A glutamate keeping company with a cluster of tyrosines marks this site on the target, a gamma-glutamylcyclotransferase family protein from Aestuariivivens sediminis.

The target sequence: MHSTNYLFVYGTLLSDVNNAMSKFLETHSEYVGKGYFPGKLYMVDWYPGAIAIKQGKNKVFGRIYRMSNAQKVLEVLDGYEGIDEGLYKRHIMEVFLESKTVYNCWVYLYNQPITDLEQIQSGDFLNP

The starting binder, a 122-residue nanobody: QVQLVESGGGSAQPGGSLRLSCAVSGSLSGAFTVGWFRQAPGKQRELVARILSGTDETNYADSVKGRFTISRDNGWNTVYLQSNSLKPEDSAVYYCNVRLFHKGYPDDRDYWGQGTQVTVSS

Co-folded model of the target and the binder:
Amino acid sequence: MHSTNYLFVYGTLLSDVNNAMSKFLETHSEYVGKGYFPGKLYMVDWYPGAIAIKQGKNKVFGRIYRMSNAQKVLEVLDGYEGIDEGLYKRHIMEVFLESKTVYNCWVYLYNQPITDLEQIQSGDFLNP
Amino acid sequence: QVQLVESGGGSAQPGGSLRLSCAVSGSLSGAFTVGWFRQAPGKQRELVARILSGTDETNYADSVKGRFTISRDNGWNTVYLQSNSLKPEDSAVYYCNVRLFHKGYPDDRDYWGQGTQVTVSS
């Protein structure tokens, strides 16, 4: 899959954070629901970063949004997430709801070393 | 890194028009806004209009809606404020602003021009 209108966010883009970019996402998308993907969540600084995992039971919890104009929204968000500097990378991943429905979502995955970072064991940035 | 030079200010009669320009030198990429703020004597600096990278979404202060229009060239080298139906309360120093949004910086980064005076006779 090469594109989707769905975005899964798990960190500073969550509406609860209420910063300029979380407000931008909120006004350019429709909330779909809560979901997760198999991964580990780390505290990087004031913001978290997630990696995907192939094995284990760790989950990264967050929310799914349907973007009204994915190309334009992602152009802005890629800048915020430091894609050009390699801070994060953007991948399409399967994200699971409690209903077992699966969405193919864009996800910003952390793209720097994690060896010295503290894992957020809950996988949930708002409920560490 | 980013330098901003305003031009196009001056005097106008009520109901007149002025076109302000902001020359942007340096590179703009990623998530940013370019906009206009103004400050009258004894008042706080206030947003007039801004335009967002990527989407070109615009925001205007209620006091200028329908009278002022922000625009840009294709390369973000110049951002304009077309100010029509000017009123004495529009008199202020107008500043160009660039705000960068980046997750790695806990505070947004602002760049400001030196300002250009707009005076509308009463």

Numbering runs sequentially along each chain, with no antibody scheme. Every structure, gain, loss and tie here was computed rather than measured.

That glutamate, Glu81, formed a salt bridge with Lys103 in the nanobody's CDR3 loop. The lysine also lay against the target's Tyr47, Tyr80 and Tyr88, while CDR1 and CDR2 met nearby helices. Below, mutated residues are always the binder's, and the residues they touch are the target's.

The first variant changed Ser53 to Thr and Gly54 to Ala in CDR2, where both grazed Val76, and His102 to Asn in CDR3, where the histidine rested on Gly82. With these mutations, predicted affinity fell sharply. No reliable binding pose emerged. Extra bulk may have crowded CDR2, though losing the histidine could matter as much.

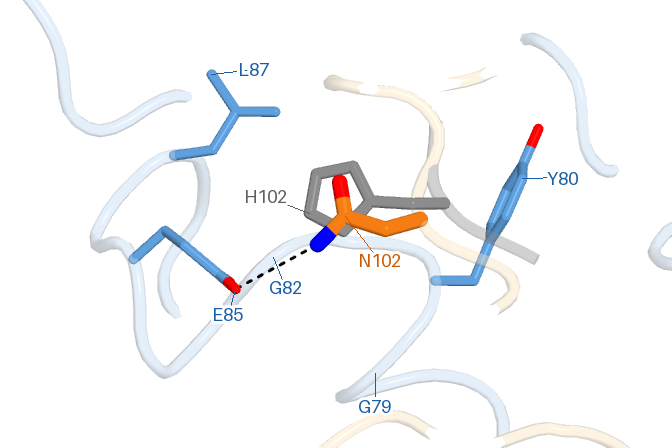
His102 to Asn near Gly82 and Glu85, with the old side chain gray, the new one orange and target residues blue. Dashes in these pictures mark polar contacts in a single prediction; some don't hold up in repeat predictions, and the text doesn't count them.

Gly104 to Leu added a side chain where CDR3 only brushed Tyr47 and Leu87. Against the starting design, modelled binding was stronger. The leucine settled against both residues, probably burying hydrophobic surface that glycine left open. This became the best design so far.

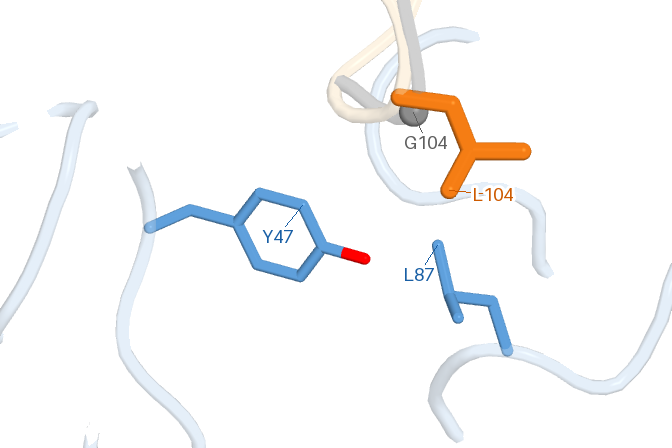
Gly104 to Leu beside the target's Tyr47 and Leu87.

Next came Glu57 to Ile and Pro106 to Phe. The CDR2 glutamate had hydrogen-bonded to His28, and the CDR3 proline had come to rest on Trp46. The pair badly hurt predicted binding, leaving no convincing pose. An isoleucine side chain cannot make that hydrogen bond, and phenylalanine may have been too bulky for the proline's place.

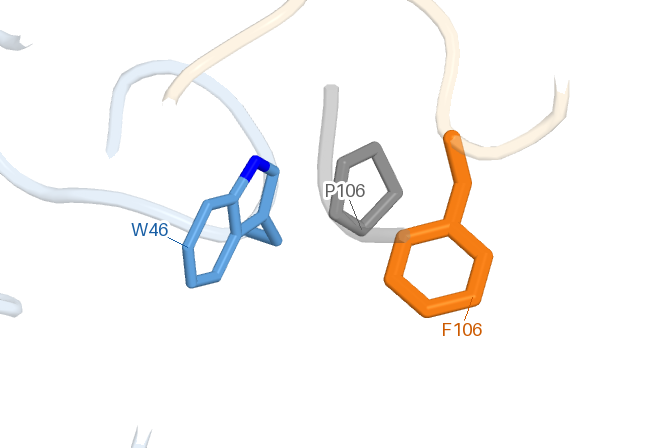
Pro106 to Phe by the target's Trp46, with the variant laid onto the earlier pose.

Glu57 to Gln and Leu104 to Pro altered the partner of His28 and the side chain covering Tyr47 and Leu87. For this binder, computed association was strongly disfavored relative to the best design so far. It docked differently, with Gln57 hydrogen-bonding to Gln112 and Pro104 against Asn19 and Ala20. Proline restricts the backbone and may have reshaped CDR3.

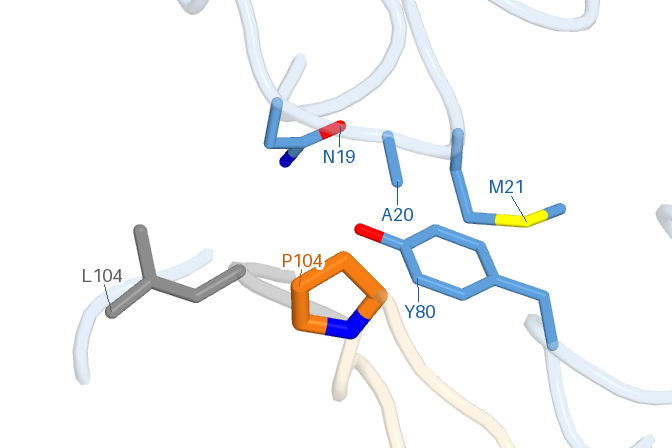
Leu104 to Pro near the target's Asn19 and Ala20, with the old binder laid onto the new pose.

Leu52 to Pro and Pro106 to Leu changed residues that leaned on aromatic rings, Phe24 and Trp46 respectively. With both in place, expected affinity dropped steeply. The binder could not be placed with confidence. Proline at 52 could have distorted CDR2 and uncovered Phe24, but its effect was not isolated.

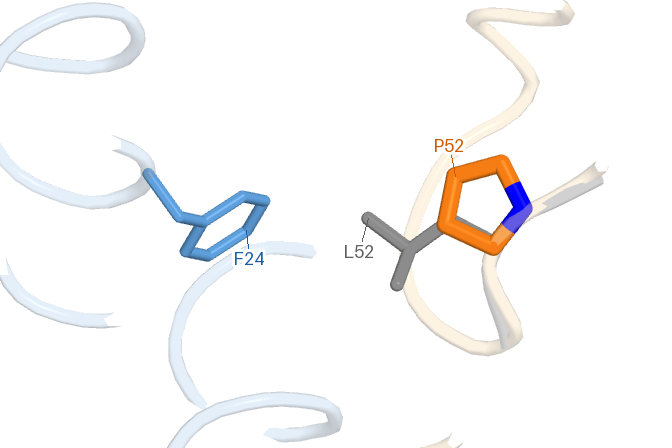
Leu52 to Pro by the target's Phe24, with the variant laid onto the earlier pose.

Another variant combined Gly30 to Thr in CDR1 with Pro106 to Gln and Asp108 to Pro in CDR3. Gly30 had skimmed Gly79, Pro106 lay on Trp46, and Asp108 just reached Ala20. Versus the best design so far, predicted binding was stronger, and all three were carried forward. Thr30 and Gln106 kept their predecessors' partners, while Pro108 made no lasting contact. The contacts do not explain the gain, though a better-set CDR3 is one possibility.

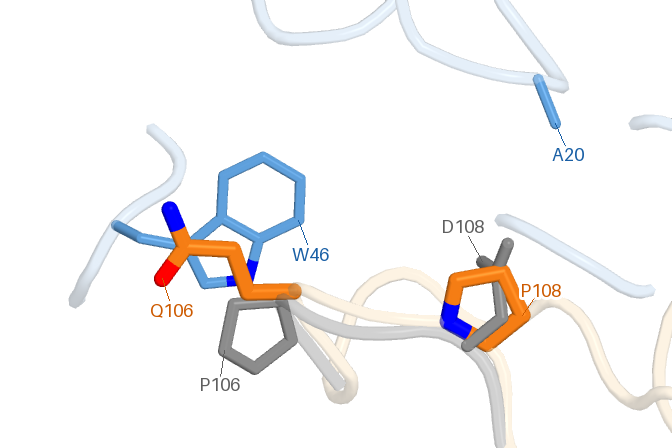
Pro106 to Gln and Asp108 to Pro, with the target's Trp46 and Ala20.

Consider Ala31 to Val together with Gln106 to Pro. The CDR1 alanine had nestled against Val76 and Tyr80, and the glutamine against Trp46. Modelled binding suffered greatly. Pro106 still met Trp46, but Val31 now touched Met21, Val76 and Gly79, and the binder's Thr55 came off Phe24. The branched valine may have nudged the binder out of its seat.

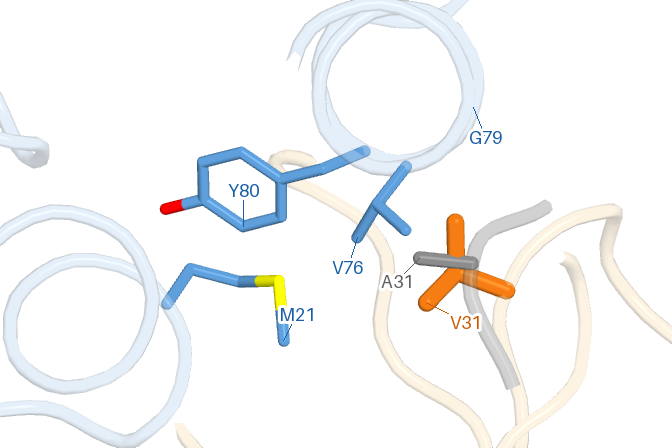
Ala31 to Val among the target's Met21, Val76, Gly79 and Tyr80.

Leu104 to Ala trimmed the side chain spanning Tyr47 and Leu87. For this binder, predicted association was about on par with the best design so far, so leucine stayed. Alanine held on to Tyr47 alone, and the binder's His102 picked up Glu85. Perhaps touching Tyr47, or simply replacing a flexible glycine, matters more than reaching Leu87.

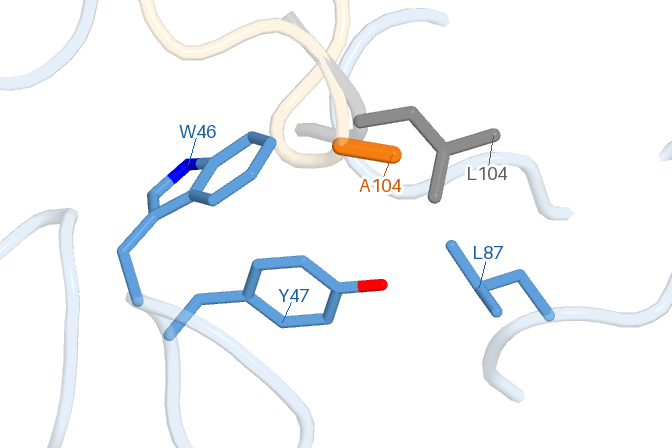
Leu104 to Ala near the target's Trp46, Tyr47 and Leu87.

Phe101 to Met and Lys103 to Asn replaced the CDR3 ring lying on Ala20 and Met21 and the lysine paired with Glu81. Given these changes, computed affinity plunged. The pose shifted, taking Met101 over to Gly82, Glu85 and Leu87, while Asn103 merely grazed Tyr80. Short, neutral asparagine cannot reproduce the salt bridge, a likely part of the loss.

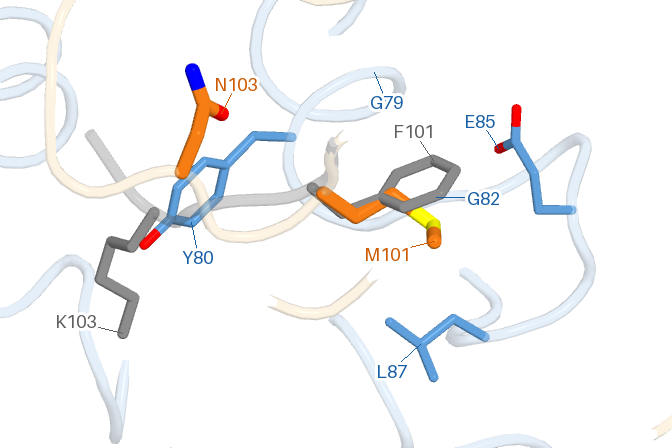
Phe101 to Met and Lys103 to Asn near the target's Tyr80, Glu85 and Leu87, with the old binder laid onto the new pose.

Thr30 to Gly restored the original residue at a spot that skimmed Gly79, while Leu100 to Ile changed a CDR3 residue with no stable target contact. Compared with the best design so far, modelled binding was stronger, and both were kept. Gly30 lightly touched Gly79 and Tyr80, Ile100 still lacked a steady partner, and the binder's Ala31 lost Tyr80. These contacts offer no clear explanation, so the effect may lie in loop shape.

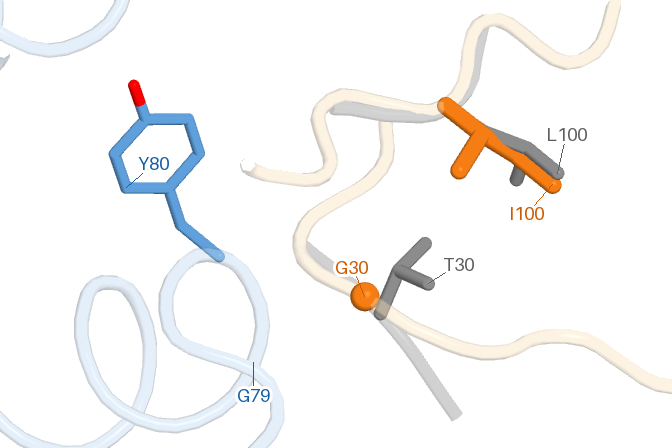
Thr30 to Gly and Leu100 to Ile, with the target's Gly79 and Tyr80.

Now take Gly54 to Leu and Lys103 to Phe. The glycine had brushed Lys72, Glu75 and Val76, and the lysine had reached among the tyrosines to Glu81. The mutations severely hurt predicted binding, and no trustworthy pose remained. Phenylalanine might suit aromatic neighbors but offers Glu81 no charge, and leucine may have crowded the helix.

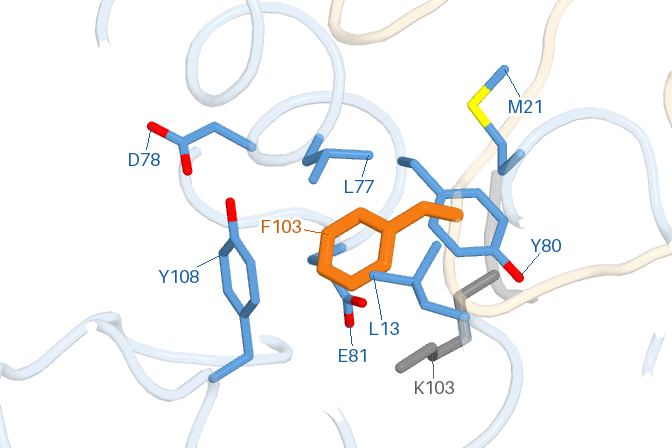
Lys103 to Phe near the target's Met21, Tyr80 and Glu81, with the variant laid onto the earlier pose.

Phe101 to Tyr added a hydroxyl to the ring on Ala20 and Met21. For the tyrosine variant, computed association roughly matched the best design so far, and phenylalanine stayed. The contacts were unchanged, suggesting that the ring does the work and the hydroxyl is tolerated.

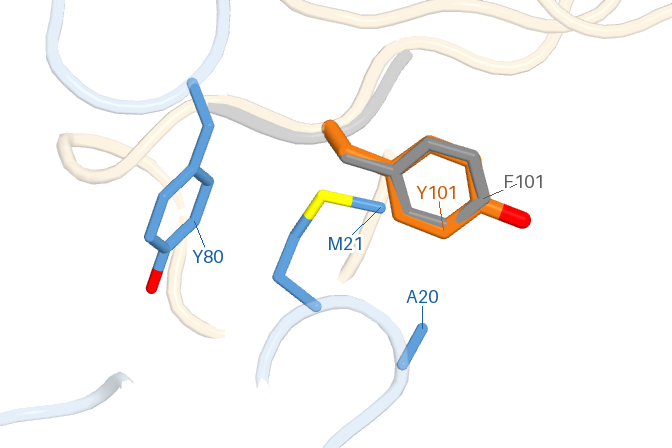
Phe101 to Tyr beside the target's Ala20, Met21 and Tyr80.

Phe101 to Leu and Tyr105 to Val removed that same ring and another that grazed Trp46. With both gone, expected affinity decreased greatly, and no dependable pose was found. Leucine may cover Ala20 and Met21 less well than a flat ring, or Tyr105 may have been supporting the loop.

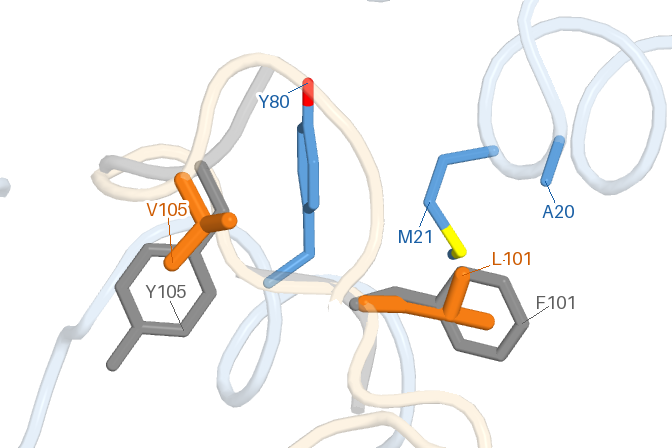
Phe101 to Leu and Tyr105 to Val, with the target's Ala20, Met21 and Tyr80.

Leu104 to Tyr and Tyr105 to Gln changed the residue on Tyr47 and Leu87 and its neighbor at the edge of Trp46. Against the best design so far, predicted binding was far weaker. Tyr104 kept only Leu87, and Gln105 still skimmed Trp46. The binder's Ala31 and His102 regained Tyr80 and Gly82, but Lys103 no longer pressed against Glu81. The larger ring at 104 may have unsettled the adjacent lysine.

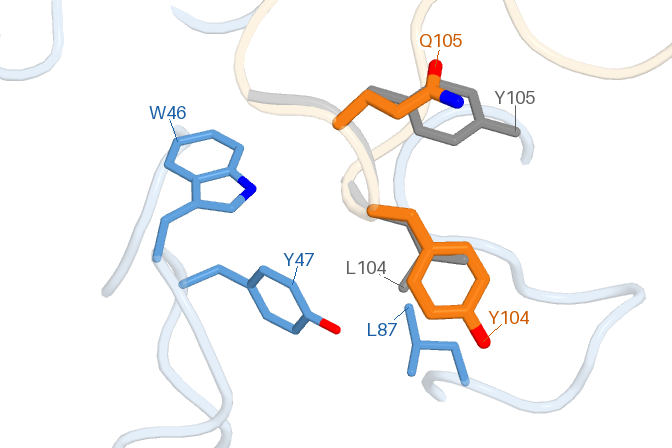
Leu104 to Tyr and Tyr105 to Gln near the target's Trp46, Tyr47 and Leu87.

Then there was Gly30 to Asp, where the glycine lightly touched Gly79 and Tyr80. It hurt modelled binding. Although the binder's Ala31 and His102 again picked up Tyr80 and Gly82, the aspartate sat close to Glu85, and repulsion between the negative charges is the likely cause.

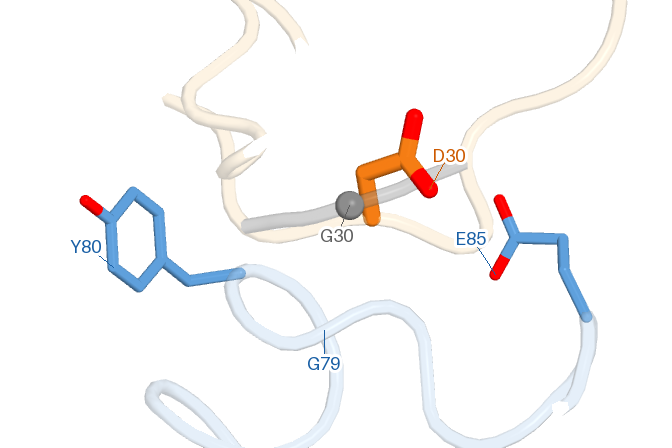
Gly30 to Asp near the target's Gly79, Tyr80 and Glu85.

Ala31 to Val and Gln106 to Pro came up again, now in a binder with Gly30 and Ile100, where the alanine touched Val76 and the glutamine Trp46. For this variant, predicted association was disfavored relative to the best design so far. Val31 added Met21 and Tyr80, and Pro106 kept Trp46. More contact need not mean a better fit, although the proline could also be responsible.

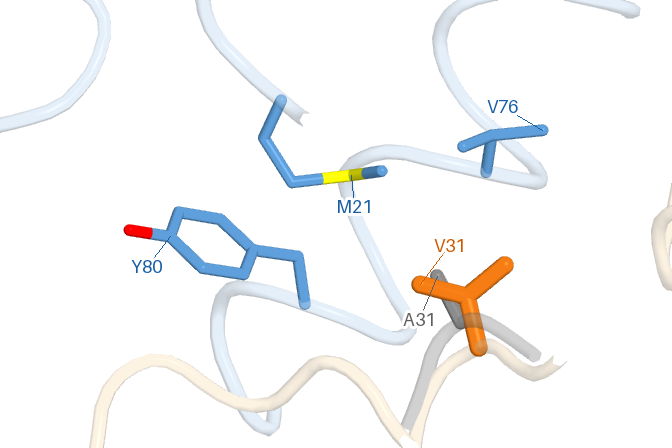
Ala31 to Val among the target's Met21, Val76 and Tyr80.

Thr55 to Trp enlarged a CDR2 residue lying on Phe24 and Lys72, while Tyr105 to Met replaced the ring grazing Trp46. With these mutations, computed affinity decreased. Trp55 reached His28, Asn69, Lys72 and Val73 but left Phe24, and Met105 stayed at the fringe of Trp46. Tryptophan may be too large for the threonine's niche.

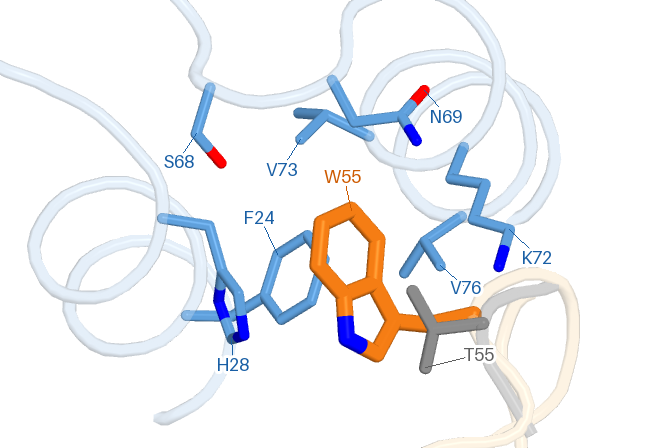
Thr55 to Trp among the target's Phe24, His28, Asn69, Lys72 and Val73.

Lys103 to Pro changed only the residue that bridged to Glu81, lay among the tyrosines and made backbone hydrogen bonds with Trp46 and Tyr80. Versus the best design so far, predicted binding was far weaker, with no credible pose. Proline lacks lysine's reach, charge and backbone NH, and any of these could account for the loss.

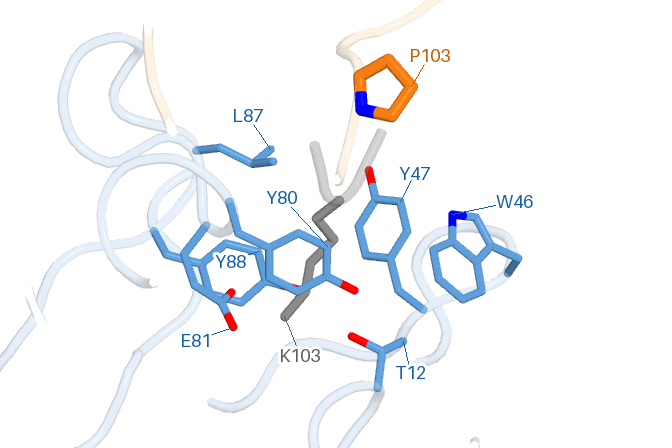
Lys103 to Pro near the target's Tyr47, Tyr80, Glu81 and Tyr88, with the variant laid onto the earlier pose.

The best design overall carried Leu100 to Ile, Gly104 to Leu, Pro106 to Gln and Asp108 to Pro. It was predicted to bind far better than the starting nanobody, with a confidently modelled interface.

Its sequence: QVQLVESGGGSAQPGGSLRLSCAVSGSLSGAFTVGWFRQAPGKQRELVARILSGTDETNYADSVKGRFTISRDNGWNTVYLQSNSLKPEDSAVYYCNVRIFHKLYQDPRDYWGQGTQVTVSS

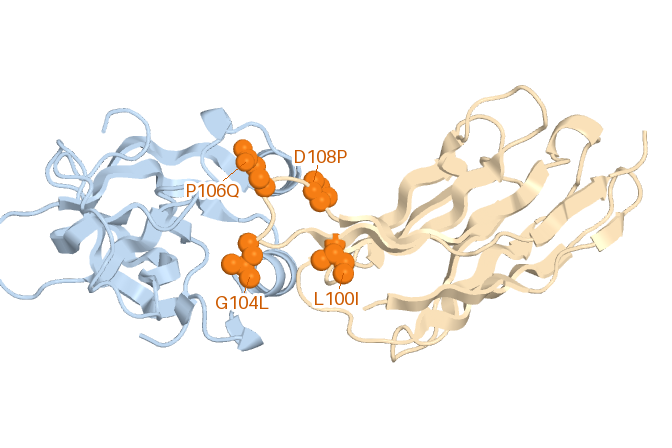
The final complex, with the target pale blue, the binder pale orange and the side chains that differ from the start as orange spheres.

The predictions favor a binder built around a long, positive side chain at 103, reaching among the target's tyrosines to Glu81. Every variant that replaced this lysine fared far worse. Beside it, they favor Phe or Tyr at 101 over Ala20 and Met21, and a small or medium aliphatic residue at 104 against Tyr47. The final binder's His102 hydrogen-bonded to Glu85 and its Gln106 rested on Trp46, though Gln106, Ile100 and Pro108 were never tested alone.

On the helices, where the evidence comes from combined mutations, the predictions favor keeping the binder's small Ala31 and Gly54 by Val76, Leu52 and Thr55 on Phe24, and Glu57 as a hydrogen-bond partner for His28. They argue against a negative charge at 30 and, more tentatively, against proline at 52 or 104 and large rings at 55, 104 or 106.